# A nanobody against ribosomal protein uL6

The target is large ribosomal subunit protein uL6.

Target sequence: MSRIGRRPIALPAKVEIQIDGQHIAVKGPKGQLSRSLPPLITVQQNAQMLTVSRLNDSRPARQLHGLCRTLVANMVDGVSKGFERRLELVGVGYRAAIQGSKLVLNVGYSHPVEIPFPPGIQIAVEGNNIIVVSGTDKELVGNTAARIRAVRPPEPYKGKGIRYLGEQVRRKAGKSGKAKK

Starting nanobody, numbered sequentially along the chain: DVQLVESGGGLVQAGGSLRLSCAASGFTLSDYMSYWGRQAPGKGREWVSGIDLEDDETYYASSVKGRFTISRDNAKNTLYLQMNNLKPEDTALYYCATFRLINGRLPHSSSYWGQGTQVTVSS

Here is the predicted structure of the unmutated complex.
């Protein structure tokens, strides 16, 4: 028994999908992604539209339905236009560089921090202070950007560190937050 | 080396019983929600039964409720389906599958699938 999928997912012109049981593969200008869907979810293609449906109305099926629609939509977007996340180095002497397939960070530690590119991820540096993480897999891009930020998170005084571009850094630490006995 | 391996299928007469097993290796089955599904020739895939993580709550498709019982043996890392009062319409390839959510997400290592075991019910 299937349940009605919600909003269909439009396939862009250069994106192809192959559906084989629970396995889906999408291919587009930026690359390809594949994975198996969980057992309560199906995907069907009608023309240039994808519909994600659940097999029953159980609580797990309803929960998976929304997650899987988002996941499939992100796969389509990833192979079509790609995903990226931008990070900014803030601080005197802080810089980033690319050496082969590694990101090299000089962010105030006694030694540079080196981060190898995960498979499916490209990392570029613009100037010496903007890090661009890109790829087809939205979750992997996000996780990689988070790992880079975690090397030196922004400190609350001057905001020095690695932050997402446009991230609002809380600044109140130097004025409050201390309790006197 | 993650695997799910089904066994216990075969030919049985109507009214008979079978117990299917799904042995998991390379991961801990009790960390995952677990399901049995089936696919008959000329029909789409049908979900059959599931067991949830919370309180080991069990779920059944209406076509099998009262006849089939899902269970899990955590010491053996094995999922079972006890099938009683089998009918010819129960003839299908039966497969087990698992999934879990990690922080409300489905990472690539969130689901695993077995190859299936054939059950044939003669009239």

All structures here are predicted, and every effect on binding is computed from them rather than measured.

## Design 1: S111I

The S111I variant is predicted to bind the target more avidly than the starting nanobody, and becomes the incumbent. With serine at this CDR3 position, the binder cannot be placed on the target with any confidence, so there are no old contacts to compare. The isoleucine rests against the target's Leu37 and Pro38. A branched hydrocarbon probably suits this nonpolar stretch of loop better than a small hydroxyl side chain does.

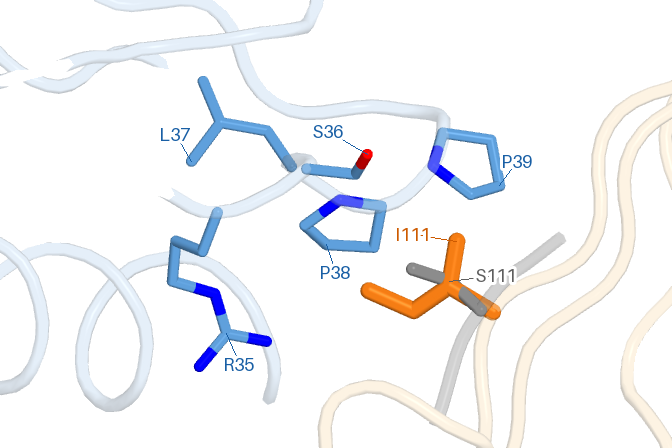
S111I beside target Arg35 through Pro39, with the old side chain gray, the new one orange and the target's residues blue. Dashes in these pictures mark polar contacts in a single prediction; a bond that most other predictions lack is treated as absent in the text.

## Design 2: M33N

With M33N, the binder is expected to bind more avidly, and this mutation is carried forward too. In CDR1, asparagine lies against target Pro60 as methionine did. Elsewhere, binder Asp52 now meets target Arg59 and Pro60, and binder Phe99 reaches target Leu40, while binder Ile111 leaves target Leu37. The shorter side chain may let its neighbours settle closer to the target.

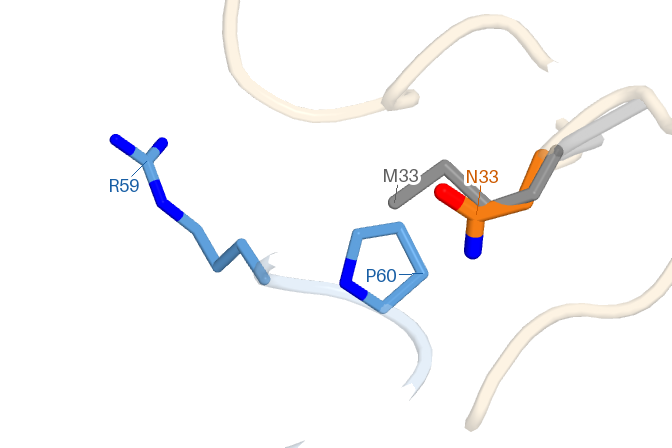
M33N with target Arg59 and Pro60.

## Design 3: L101Q

L101Q brings no predicted change from the incumbent, which stays. This CDR3 leucine touches target Gln63 and Leu67, whereas glutamine keeps only Gln63. In the binder's framework, Trp47 gains a hydrogen bond to the backbone of target Leu55, while binder Glu54 loses its salt bridge to target Arg59. The leucine-to-leucine contact appears dispensable.

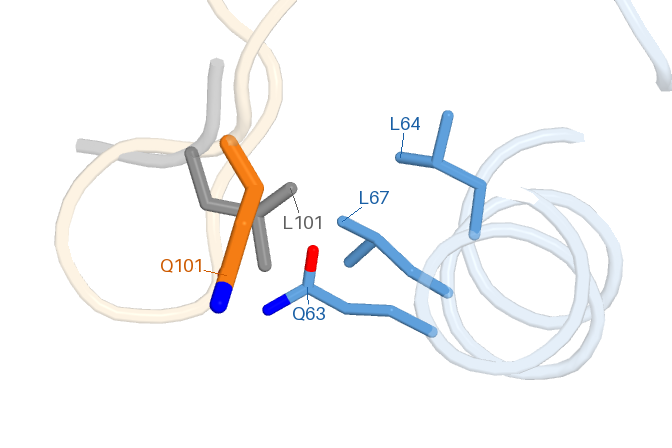
L101Q with target Gln63, Leu64 and Leu67.

## Design 4: L101H

L101H leaves the binder on par with the incumbent in modelled affinity. Histidine makes the opposite trade to glutamine, keeping target Leu67 and giving up target Gln63, which now hydrogen-bonds to binder Glu54. Either of the leucine's contacts can apparently go without a net cost.

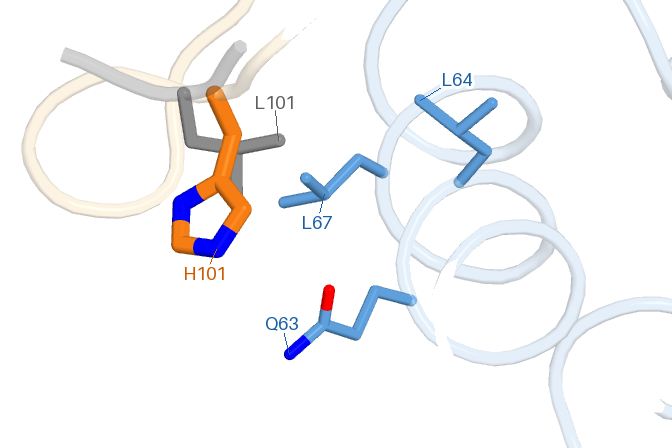
L101H beside target Gln63, Leu64 and Leu67.

## Design 5: Y35M

The Y35M variant is predicted to bind about as well as the incumbent. The CDR1 tyrosine covers Pro39 and Leu40 in the target's loop, and methionine covers the same pair. This suggests that nonpolar surface is what counts here, with no special need for the ring or its hydroxyl.

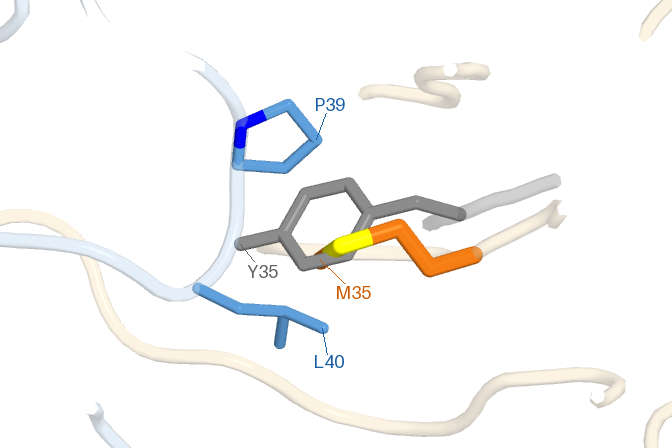
Y35M with target Pro39 and Leu40.

## Design 6: D55Q

With D55Q, the binder is expected to bind much as before. The CDR2 aspartate forms a salt bridge with target Arg59, which the neutral glutamine merely leans against. Losing a charge pair might seem costly, but the binder's Asp52 and Glu54 are also close to that arginine, so this acid may be redundant.

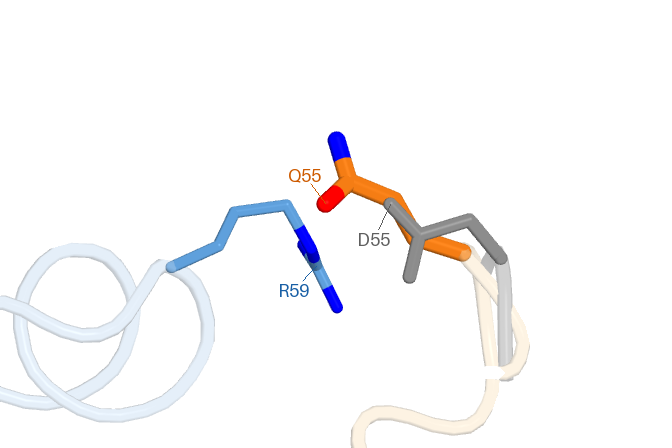
D55Q with target Arg59.

## Design 7: A97F

A97F is a large predicted regression from the incumbent. The alanine, at the base of CDR3, sets its methyl group against target Pro39. Phenylalanine touches that proline too, but binder Tyr35 loses contact with it, and binder Asp52 loses its salt bridge to target Arg59. The likely reading is that the ring has too little room and disturbs the fit well beyond its own position.

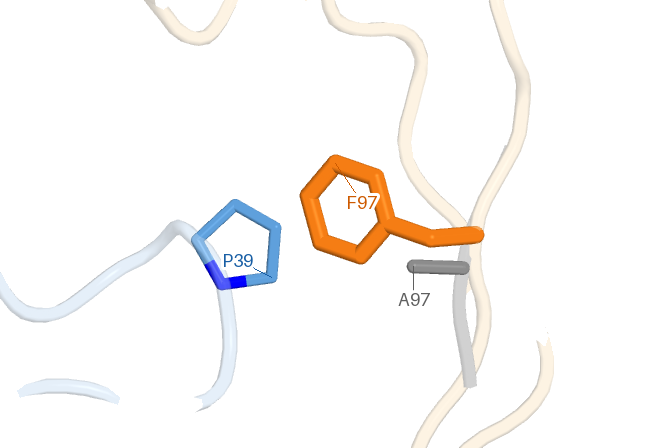
A97F with target Pro39.

## Design 8: P107A

P107A comes out level with the incumbent in computed binding. The CDR3 proline only grazes target Arg35 and Glu139, and alanine retains a glancing contact with Arg35. Proline can matter by restraining a loop even when it touches little, but there is no sign that this loop depends on it.

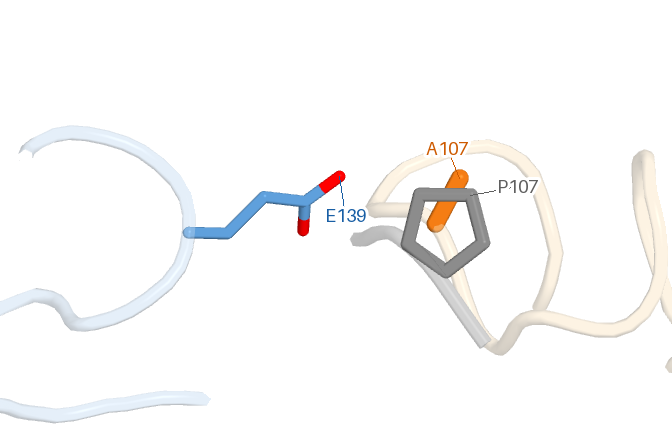
P107A with target Glu139.

## Design 9: S110G

The S110G variant is predicted to bind about as avidly as the incumbent. Neither serine nor glycine makes a lasting target contact from this CDR3 position. The hydrogen bond from binder Trp47 to the backbone of target Leu55 appears again. Since it accompanies several unrelated neutral mutations, it is weak evidence of any benefit.

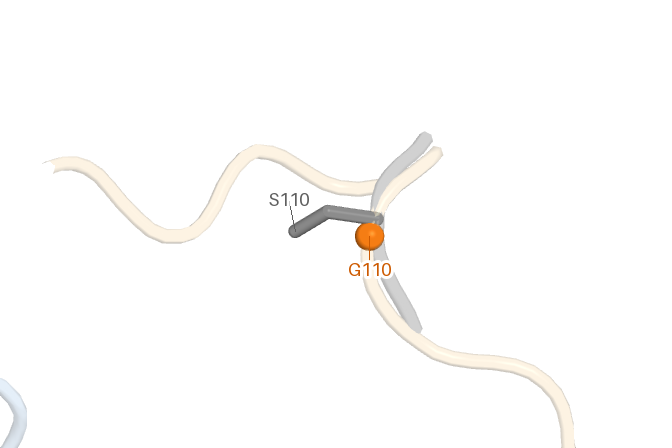
S110G, with no target residue near enough to be drawn.

## Design 10: A97W

With A97W, the binder is expected to bind far less avidly than the incumbent. Where alanine meets only target Pro39, tryptophan spreads across Pro38, Pro39 and Leu40. Yet the binder's Asn33, Tyr35 and Trp47 lose their respective contacts with target Pro60, Pro39 and Leu55. As with phenylalanine, bulk here seems to displace the surrounding interface, so touching more of the target is no advantage.

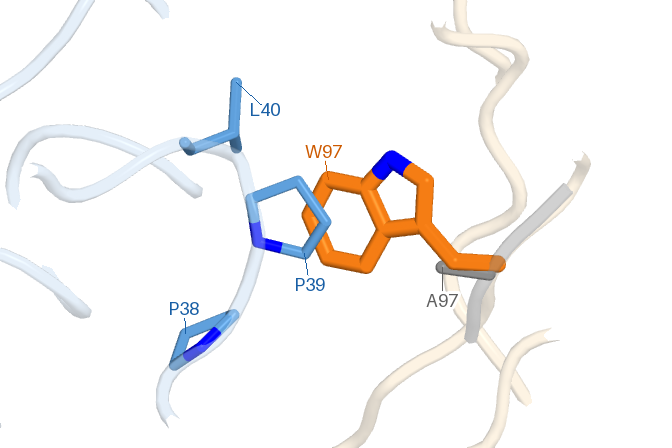
A97W with target Pro38, Pro39 and Leu40.

## Design 11: I111M

I111M is a slight predicted step back from the incumbent. Methionine preserves the contact with target Pro38, but binder Ala97 parts from target Pro39, and the salt bridge between binder Glu54 and target Arg59 opens. Both losses also occur in neutral designs, so they explain little. Perhaps the flexible methionine is a less definite support than the β-branched isoleucine.

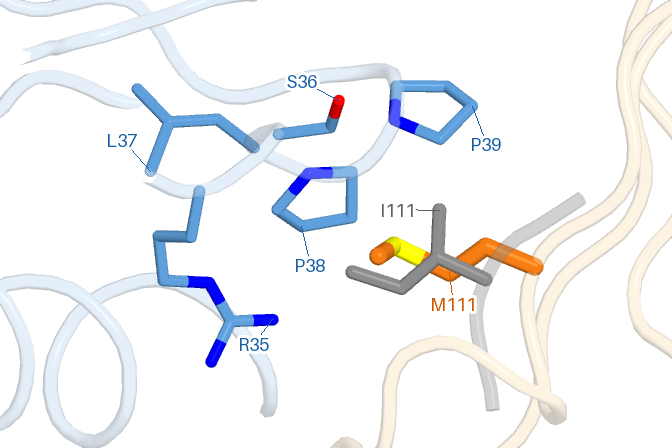
I111M with target Arg35 through Pro39.

## Design 12: N33D

N33D is modelled as on par with the incumbent. Aspartate is nearly the same shape as asparagine, stays against target Pro60 and adds a salt bridge to target Arg59. Meanwhile binder Asp52 leaves target Pro60, and binder Phe99 leaves target Leu40. These changes may cancel, or an arginine already attended by acids may gain little from another.

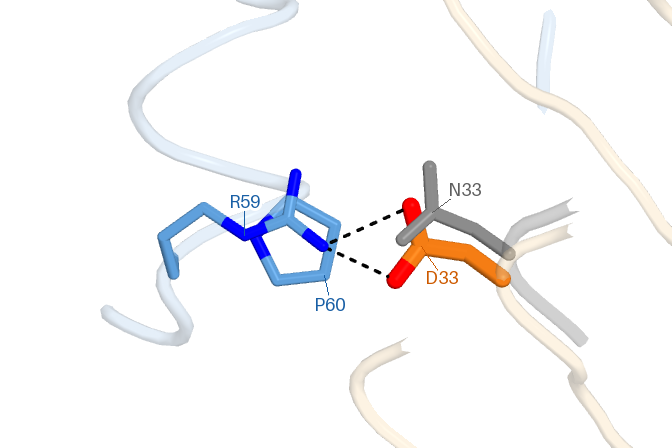
N33D with target Arg59 and Pro60.

## Design 13: F99L

The F99L variant is predicted to bind less avidly than the incumbent. This CDR3 phenylalanine spans two parts of the target, the loop bearing Pro39 and Leu40 and the helical surface bearing Pro60 and Leu64. Leucine reaches only Pro39 and Leu64, and the salt bridge from binder Asp52 to target Arg59 also disappears. Being hydrophobic is apparently not enough here without the breadth of the ring.

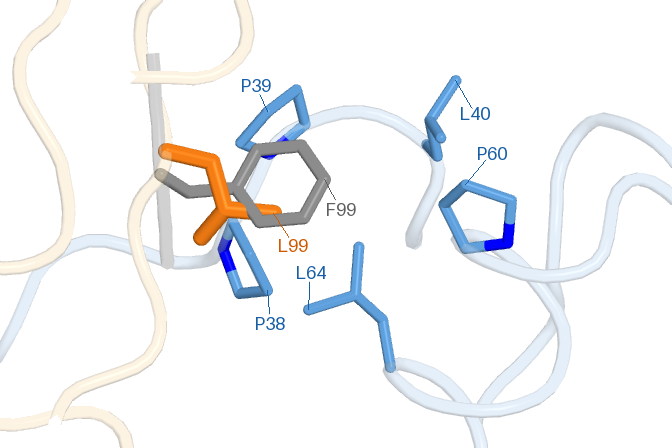
F99L with target Pro38, Pro39, Leu40, Pro60 and Leu64.

## Design 14: L101S

With L101S, the binder is expected to hold the target about as well as before. Serine exchanges leucine's packing against target Gln63 and Leu67 for a hydrogen bond to Gln63. Glutamine, histidine and serine have now all matched leucine, which suggests that this position is fairly indifferent to size and polarity.

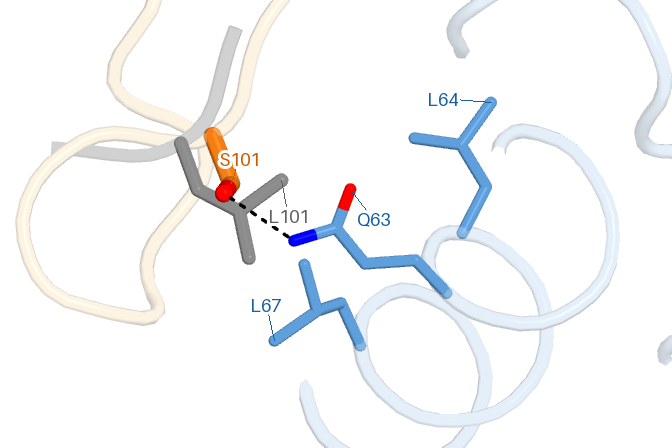
L101S with target Gln63, Leu64 and Leu67.

## Design 15: G104V

G104V makes no appreciable difference to predicted binding, and the incumbent stands. Glycine and valine alike just brush target Leu67 from CDR3. The loop seems to accept a branched residue, but the added carbon finds no substantial surface to bury itself against.

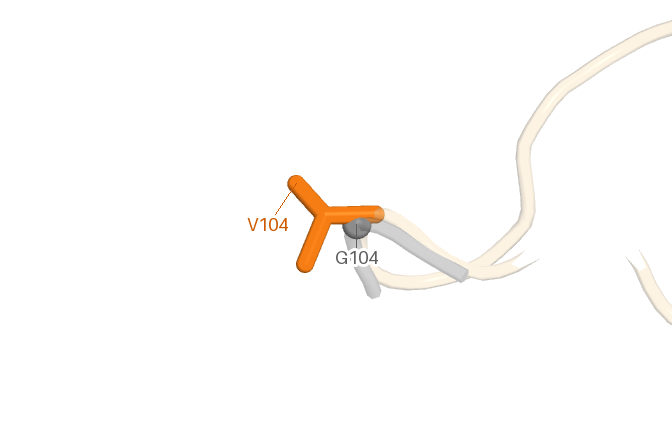
G104V, with no target residue close enough to be shown.

## Design 16: H108E

H108E makes the binder slightly tighter than the incumbent in the prediction, and is carried forward. The CDR3 histidine lies alongside Arg35 on a target strand. Glutamate keeps that contact and adds hydrogen bonds to the backbone and side chain of target Ser36. No salt bridge to the arginine is seen, so those bonds are the likelier source of the gain. Binder Glu54 loses its salt bridge to target Arg59 and binder Ala97 slips off target Pro39, which may limit the benefit.

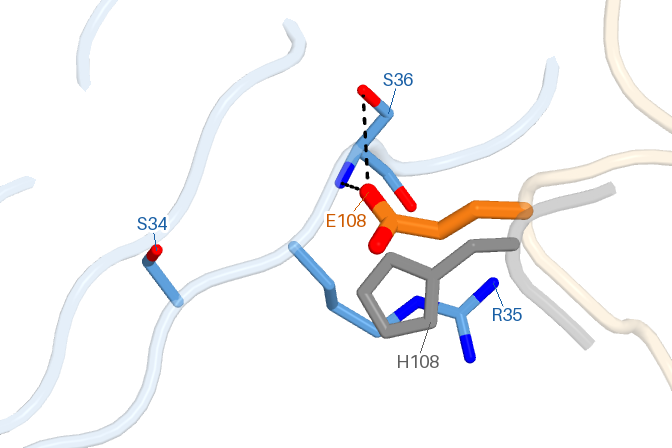
H108E with target Ser34, Arg35 and Ser36.

## Design 17: E108D

The E108D variant is predicted to bind about as well as the new incumbent, so glutamate stays. The shorter aspartate retains the hydrogen bond to the backbone of target Ser36, loses the one to its side chain and forms a salt bridge with target Arg35. Either acid seems to suit this strand, with the backbone bond common to both.

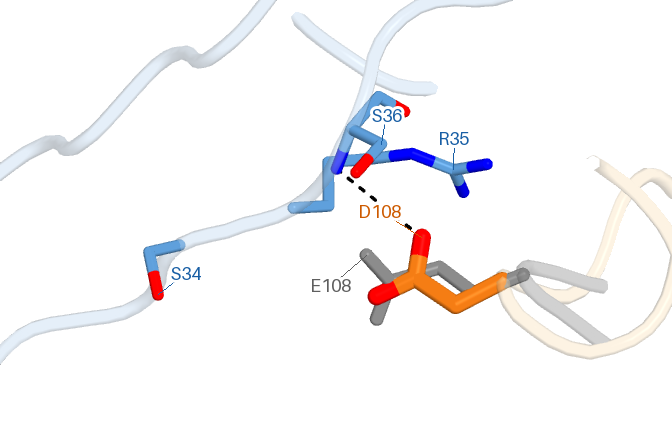
E108D with target Ser34, Arg35 and Ser36.

## Design 18: I111M

With I111M, now on the Glu108 background, the binder is expected to bind less avidly than the incumbent. Methionine extends beyond isoleucine's contact with target Pro38 to Ser36 and Leu37. However, the binder's Asn33, Tyr35 and Trp47 no longer rest against target Pro60, Pro39 and Leu55, respectively. Methionine has fallen short on both backgrounds, more plainly here, possibly because its longer chain alters how the rest of the binder sits.

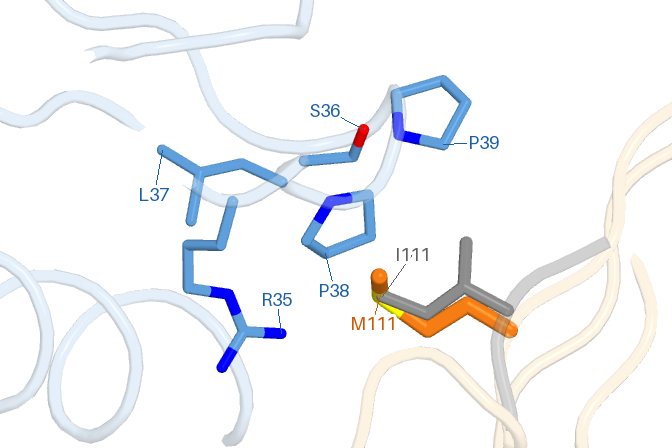
I111M in the Glu108 background, with target Arg35 through Pro39.

## Design 19: D52E

D52E is a predicted regression from the incumbent. Like the CDR2 aspartate, glutamate forms a salt bridge with target Arg59 and touches target Pro60, but it no longer nestles against the arginine. Binder Asn33, Glu54 and Phe99 also lose contact with target Pro60, Arg59 and Leu40, respectively, although binder Asp55 gains a salt bridge to Arg59. With charge unchanged, the extra methylene is the probable cause.

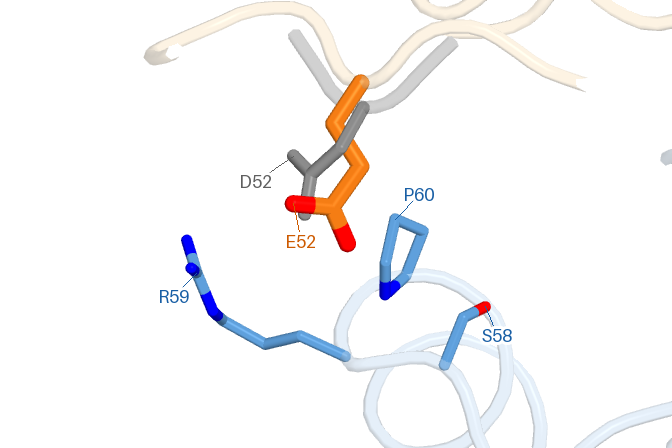
D52E with target Ser58, Arg59 and Pro60.

## The final design and what the target wants

The best of the series is design 16, carrying M33N+H108E+S111I. It is predicted to bind far better than the starting nanobody, and its interface is modelled with moderate confidence.

Final sequence: DVQLVESGGGLVQAGGSLRLSCAASGFTLSDYNSYWGRQAPGKGREWVSGIDLEDDETYYASSVKGRFTISRDNAKNTLYLQMNNLKPEDTALYYCATFRLINGRLPESSIYWGQGTQVTVSS

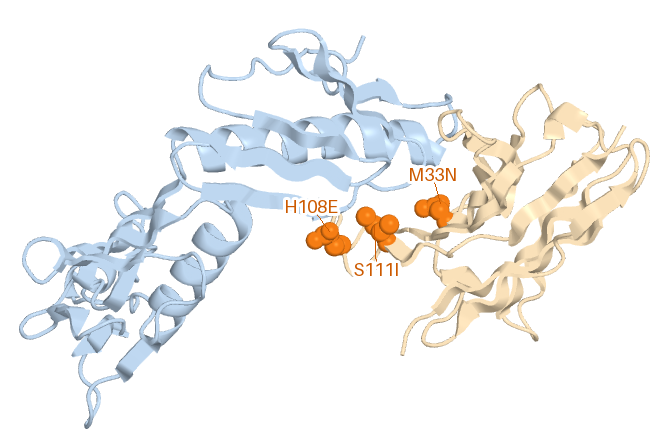
The whole final complex, with the target pale blue, the binder pale orange and the side chains changed by M33N+H108E+S111I as orange spheres.

The predictions favor a closely fitted nonpolar surface around the target's Pro38, Pro39 and Leu40. On the binder, that means isoleucine at 111, a broad ring at 99, and tyrosine or methionine at 35. Binder Leu106 and Trp113 also touch this loop, binder Trp47 meets target Leu55, and binder Arg105 pairs with target Glu139, but no mutation tests these four.

Around that centre, they favor polar side chains of suitable length. At target Arg59 and Pro60, the binder does best with aspartate at 52 and a compact asparagine or aspartate at 33. Along the target strand at Arg35 and Ser36, an acid at binder position 108 that accepts a backbone hydrogen bond brings a small predicted gain. Binder positions 55, 101, 104, 107 and 110 tolerate the mutations tried without benefiting.

Above all, the predictions disfavor a bulky aromatic in place of the binder's Ala97. They also argue against shrinking its Phe99 to leucine, lengthening its Asp52 to glutamate, or replacing its Ile111 with methionine. Each of those three keeps the chemical class of the side chain, so at these positions the target appears to select for shape as well.